The target is an alcohol dehydrogenase-like C-terminal domain-containing protein from malvids, possibly one domain of it: MWVFRIPDNMPLDVGAPLLCAGITVYSPMVYYGMNQPGKHLGVAGLGGLDHVAVKIGKAFGLKVTVISTSLKKESEAIDILGADLFLVSTDPAKFKAAIGTMDYIIDTIAAAHALAPLLSLLNVNGKLVTVGLPEKPLELPIFPLVIGRRIIGGSNVGGIKET

The starting design is an 82-residue minibinder: SEKEWKKEKLREAYGHIKILMYVMYELMVDRAKLAIKKENPGDKEKAKKLIKKREKKLEESYKKNVEKLKKDYEEELKEIDN

The site on the target includes a largely hydrophobic helical surface formed by Leu18, Leu19, Tyr26, Val52, Ile56, Ala59 and Phe60. It also takes in Lys55, Glu76, Ile80, Leu81 and the loop residues near the target's N-terminus. All structures and binding effects described here are computed, and none is measured. Each step mutates the current lead, meaning the best binder so far.

What does Ala13→Ile/Ile19→Leu do to the starting design, which has no reliable placement on the target and so no contacts to assign? This pair of first-helix mutations is computed to be unfavorable and is dropped. The variant cannot be placed reliably either, leaving no structural explanation.

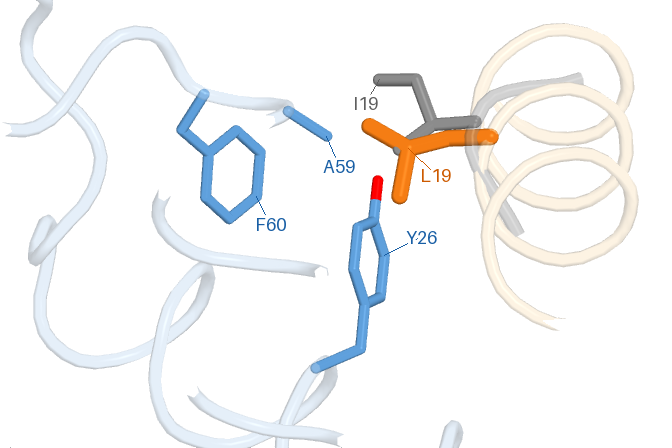
Ile19→Leu is shown with target Tyr26, Ala59 and Phe60, with the old side chain gray, the new one orange and target residues blue. Only one of the repeated predictions is pictured each time, with dashes for its possible hydrogen bonds; the text follows the consensus of the predictions, so the two can differ.

How does Leu27→Glu/Leu69→Ile/Tyr73→Trp fare, altering both helices of the same unplaced design? It is predicted to be harmless but no help. The binding mode remains uncertain, and the starting design stays the current lead.

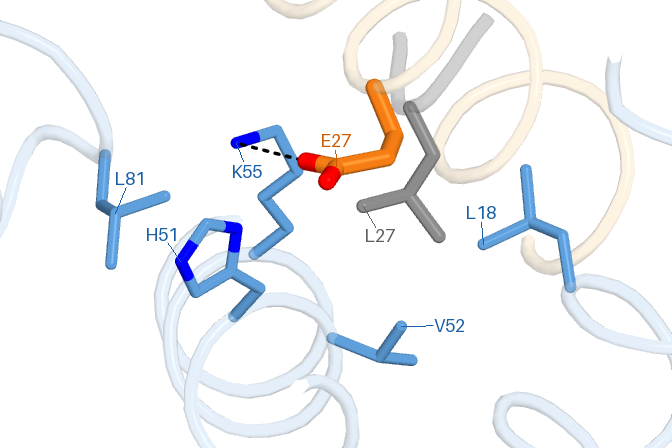
Leu27→Glu is shown with target Leu18, His51, Val52, Lys55 and Leu81.

What follows from Ile19→Phe/Glu55→Ala, again at positions with no assignable contacts? Computed binding goes up, and this variant becomes the current lead. The binder now has a well-defined position, with Phe19 resting against target Tyr26, Ala59 and Phe60, while Ala55 makes no consistent contact. A broad aromatic ring probably fills this patch better than isoleucine or leucine can, though alanine may also contribute by stabilizing the second helix.

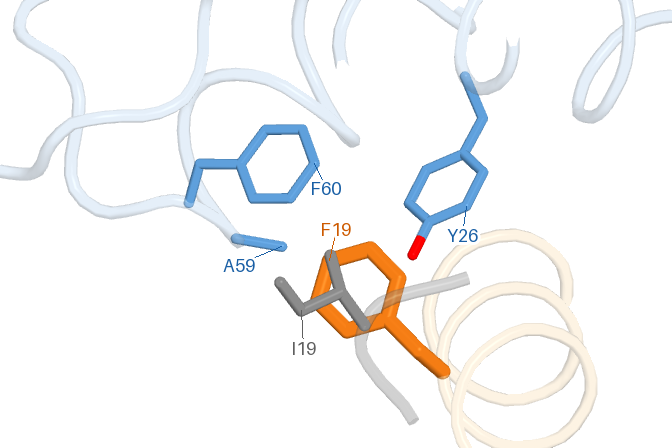
Ile19→Phe appears beside target Tyr26, Ala59 and Phe60.

Binder Met24 lies against target Leu18, Leu19, Gly22 and Val52, while Glu26 grazes target Lys55 and Arg31 grazes target Leu18, Gly48 and His51. What is the effect of Met24→Asn/Glu26→Asn/Arg31→Asp? It is expected to reduce affinity sharply and is discarded. The binder loses its defined position. A short polar amide probably suits Met24's hydrophobic surroundings poorly, but the other mutations, including a charge reversal, may share the blame.

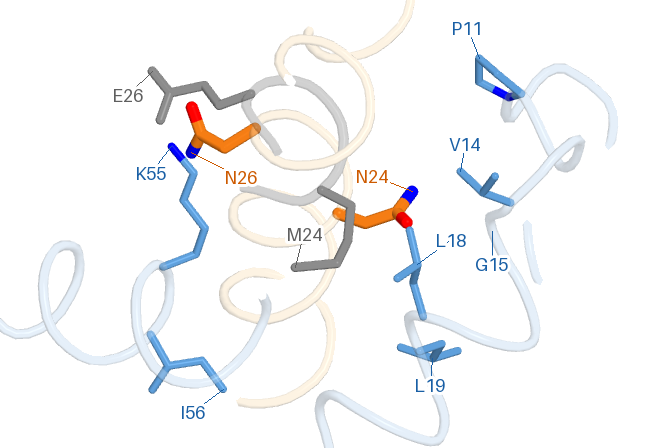
Met24→Asn/Glu26→Asn is drawn with target Pro11, Val14, Gly15, Leu18, Leu19, Lys55 and Ile56.

Binder Asp30 forms a salt bridge with target Lys55 and touches target Ile80 and Leu81, whereas Lys64 has no regular partner. How does Asp30→Asn/Lys64→Tyr compare with the current lead? Computed binding goes down steeply, so the lead stands. No dependable complex emerges. Asparagine keeps aspartate's shape without its charge, which points to the salt bridge, although Tyr64 is not tested separately.

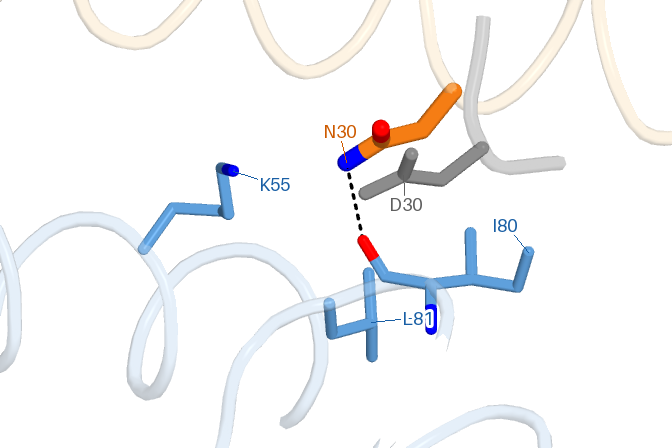
Asp30→Asn is shown with target Lys55, Ile80 and Leu81.

What about His16→Arg/Lys64→Leu, where the histidine sits against target Phe4 and Tyr26 and hydrogen-bonds to the latter, and the lysine is unengaged? The pair is predicted to be harmful and is not kept. The variant has no clear placement. A long, charged arginine may be a poor substitute for a compact ring beside two aromatic residues, though Leu64 could also matter.

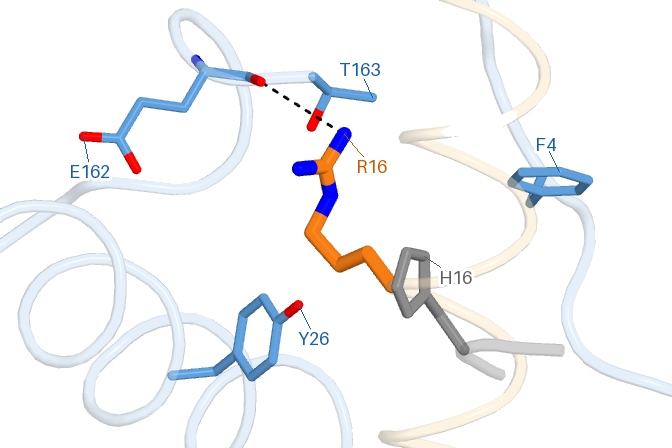
His16→Arg appears with target Phe4, Tyr26, Glu162 and Thr163.

Binder Leu34 contacts target Glu76 and Ile80, and binder Asn65 has no lasting contact. Which way does Leu34→Phe/Asn65→Ile move the design? It is expected to hurt, and the lead is unchanged. With no trustworthy placement, the cause is uncertain: phenylalanine may be too bulky here, or isoleucine may sit badly near the target's loop.

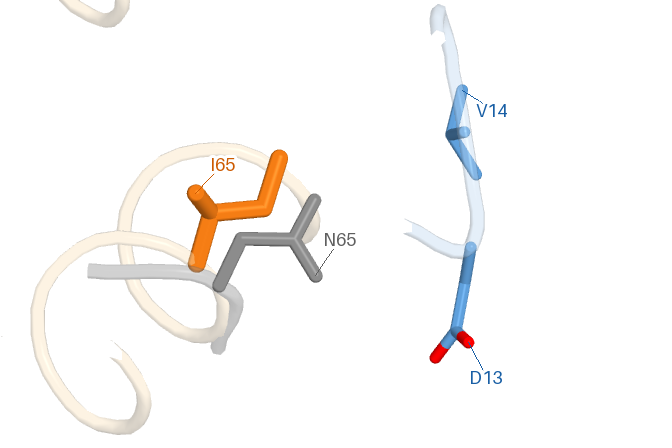
Asn65→Ile is shown with target Asp13 and Val14, with the variant laid onto the earlier design's pose.

And what if Leu34→Val/Lys64→Glu shortens that same leucine and reverses the charge of the unengaged lysine? This combination is computed to be unfavorable and is set aside. Again the binding mode is unresolved. Valine may offer target Ile80 less surface, or Glu64 may be repelled by target Asp13.

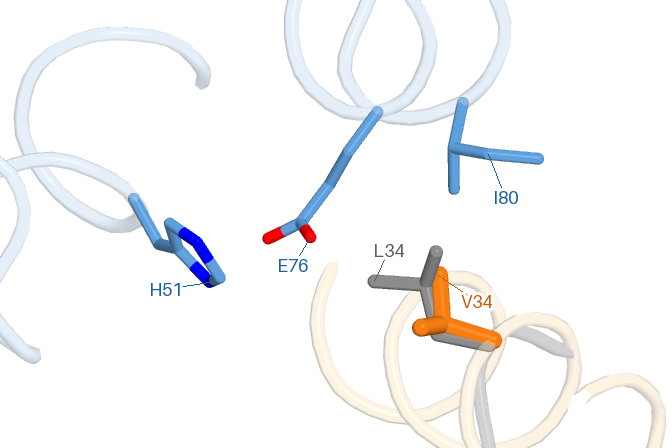
Leu34→Val is shown with target His51, Glu76 and Ile80, with the variant laid onto the earlier design's pose.

What comes of Glu26→Arg/Leu34→Ile, which replaces the glutamate skimming target Lys55 and the leucine against target Glu76 and Ile80? The pair is expected to enhance affinity, and both mutations carry forward. The new residues keep the same partners, and binder Lys33 now also meets target Ile80. Isoleucine retains leucine's size with different branching and may seat this end of the helix better, but its effect cannot be separated from that of Arg26.

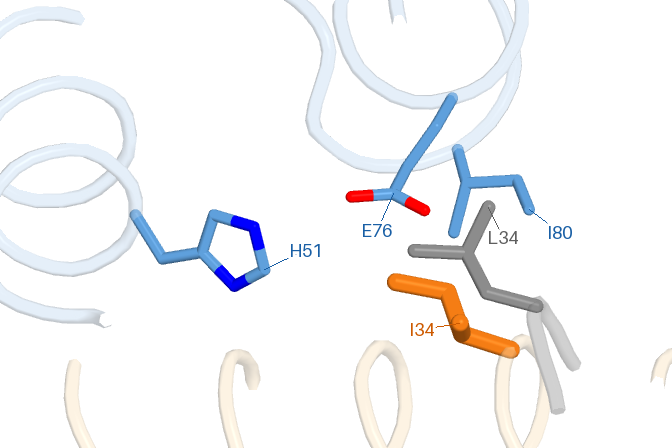
Leu34→Ile is drawn beside target His51, Glu76 and Ile80.

Binder Phe19 covers target Tyr26, Ala59 and Phe60, and the binder's own Glu76 forms a salt bridge with target Arg5. What does Phe19→Met/Glu76→Gln do? It is predicted to be very harmful and is rejected. The binder no longer settles in a clear position. Trading a rigid ring for a flexible chain and removing a charge pair are both plausible causes.

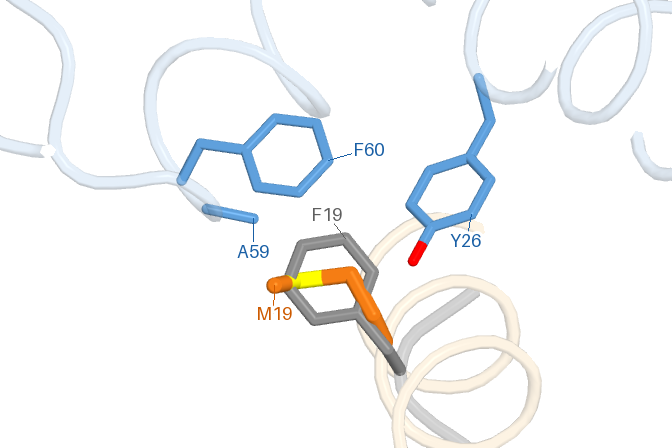
Phe19→Met is shown with target Tyr26, Ala59 and Phe60.

How does Asn65→Met/Glu76→Gln fare, changing that same glutamate along with an asparagine that now brushes target Asn9 and Met10? Computed binding goes far down, and the lead holds. This variant also lacks a reliable placement. Two large setbacks sharing Gln76 suggest that the bridge to target Arg5 matters in this lead, although neither step isolates it.

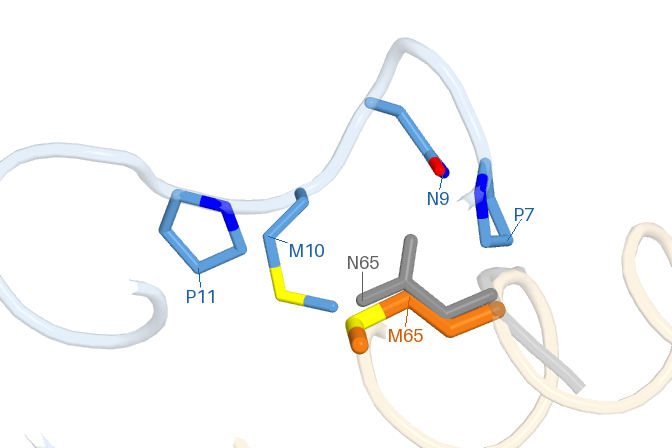
Asn65→Met appears with target Pro7, Asn9, Met10 and Pro11.

Neither Val29 nor Asp72 of the binder touches the target consistently. What is the result of Val29→Ile/Asp72→Ala? It is computed to be favorable and gives a new lead. Ile29 stays out of the interface, but Ala72 nestles against target Asn9 and Met10, with a backbone hydrogen bond to Asn9. Elsewhere, binder Leu20 gains contact with target Leu19, and binder Lys68 forms a salt bridge with target Asp13. A small, uncharged alanine may let the second helix approach the loop, though Ile29 could help indirectly.

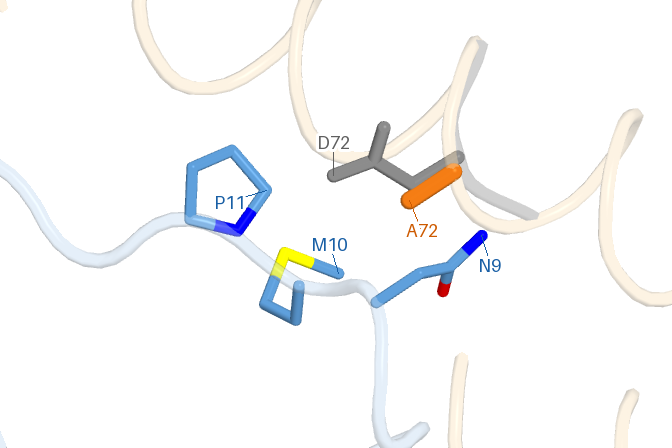
Asp72→Ala is shown with target Asn9, Met10 and Pro11, with the old binder laid onto the new pose.

Binder His16 still engages target Phe4 and Tyr26, Ile34 meets target Glu76 and Ile80, and Glu75 hydrogen-bonds to target Asn9. What happens with His16→Ile/Ile34→Val/Glu75→Pro? The set is expected to hurt badly and is dropped. Ile16 and Val34 keep their neighbors, but the hydrogen bond to target Tyr26 disappears, and Pro75 loses hold of the loop. Binder Asn65 gains contact with target Val14, while Met24 loses target Ile56 and Arg31 loses its hydrogen bond to the backbone of target Gly48. The missing hydrogen bonds and proline's tendency to disrupt helices may both contribute.

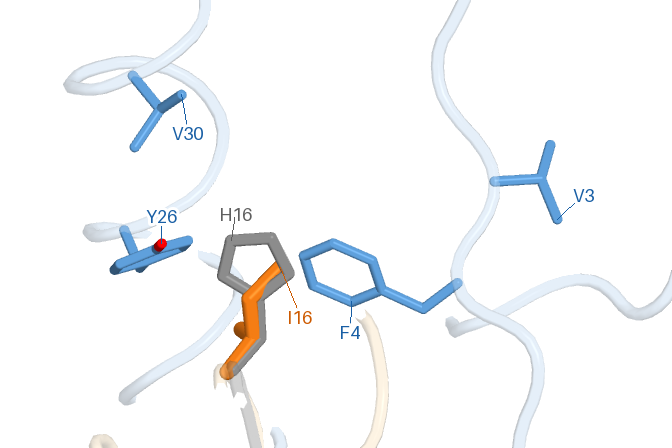
His16→Ile is drawn with target Val3, Phe4, Tyr26 and Val30.

In the current lead, Arg26 only skims target Lys55, Lys63 has no regular partner, and binder Glu76 now just brushes target Pro7 and Asn9. How does Arg26→Glu/Lys63→Leu/Glu76→Asn turn out? It is predicted to be helpful, and all three mutations are kept. Contacts at these positions stay as they were, and binder Lys68 loses its bridge to target Asp13, so the contacts do not explain the gain. Binder Glu76 is already unpaired from target Arg5 before this step, which may be why it can now be replaced.

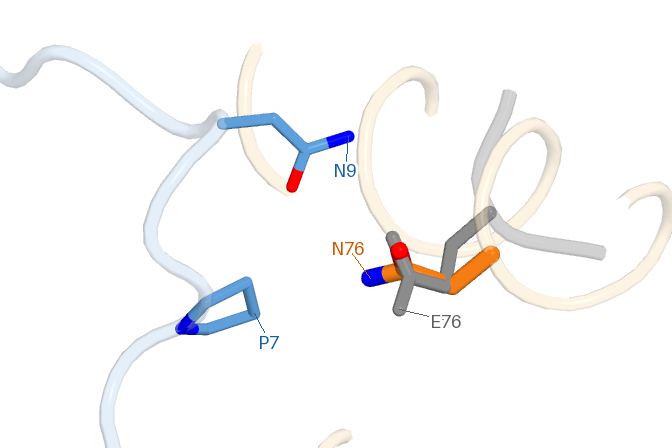
Glu76→Asn appears beside target Pro7 and Asn9.

What does Asp30→Leu/Lys64→Arg bring, given that Asp30 still pairs with target Lys55 and touches target Ile80 and Leu81, while Lys64 remains free? It is computed to be strongly unfavorable and is not adopted. Leu30 retains only target Ile80, which binder Lys33 no longer reaches, and Arg64 gains a salt bridge to target Asp13. The new bridge apparently cannot offset these losses. As with asparagine, the likely problem is the missing negative charge at position 30, although both steps also alter position 64.

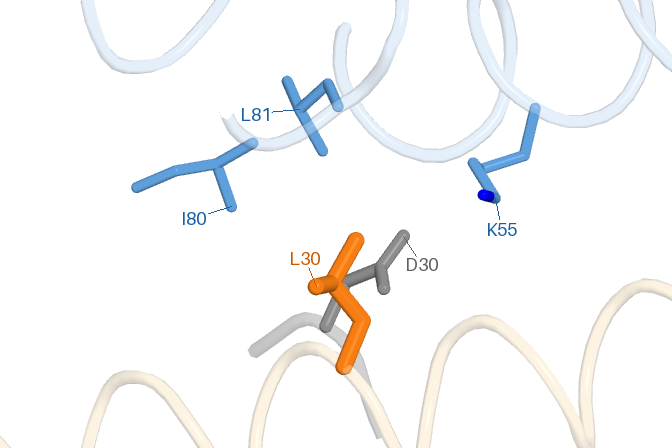
Asp30→Leu is shown with target Lys55, Ile80 and Leu81.

Binder Glu12 has no steady partner, Ile17 rests on target Phe4 and Ile6, and Leu69 lies against target Met10. What is the effect of Glu12→Phe/Ile17→Val/Leu69→Val? It is expected to reduce affinity, so the lead is retained. Phe12 finds no partner, Val17 keeps only target Ile6, and Val69 merely grazes target Met10 and Pro11. The valines are probably too short to preserve the hydrophobic packing.

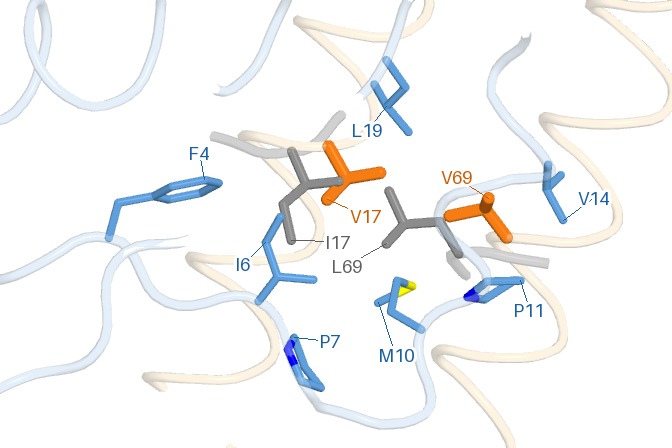
Ile17→Val/Leu69→Val is drawn with target Phe4, Ile6, Pro7, Met10, Pro11, Val14 and Leu19.

The best design overall carries Ile19→Phe/Val29→Ile/Leu34→Ile/Glu55→Ala/Lys63→Leu/Asp72→Ala/Glu76→Asn, with position 26 back at its original glutamate. It has a confidently modelled interface and is predicted to bind far better than the start: SEKEWKKEKLREAYGHIKFLMYVMYELMIDRAKIAIKKENPGDKEKAKKLIKKRAKKLEESYLKNVEKLKKAYEENLKEIDN

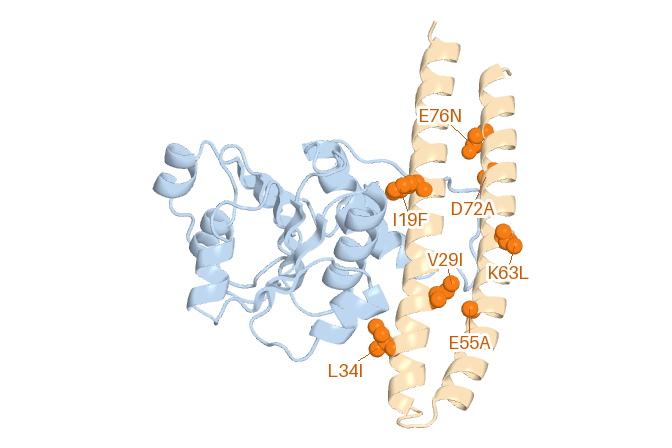
The whole final complex is shown with the target pale blue, the binder pale orange and the side chains that differ from the start as orange spheres.

For this target, the predictions favor a binder whose first helix presents a continuous hydrophobic face. That means an aromatic ring at position 19 for target Tyr26, Ala59 and Phe60, with sizeable nonpolar side chains at 17, 20, 24 and 27, supported by Met21, Val23 and Met28. A medium-sized branched residue such as isoleucine at 34 suits target Ile80.

They also favor specific polar partners around that face: His16 for target Tyr26, a negatively charged Asp30 for target Lys55, and Arg31 for target Gly48 and His51. On the second helix, Leu69 and a small Ala72 fit against target Met10, while Ser61 and Asn65 hydrogen-bond to target Asp13 and Glu75 to target Asn9.

Because every step combines mutations, the warnings are inferences. The predictions argue against making the hydrophobic face polar, shortening its side chains, removing the rings at 16 and 19, neutralizing Asp30, making position 65 hydrophobic or putting proline in a contacting helix.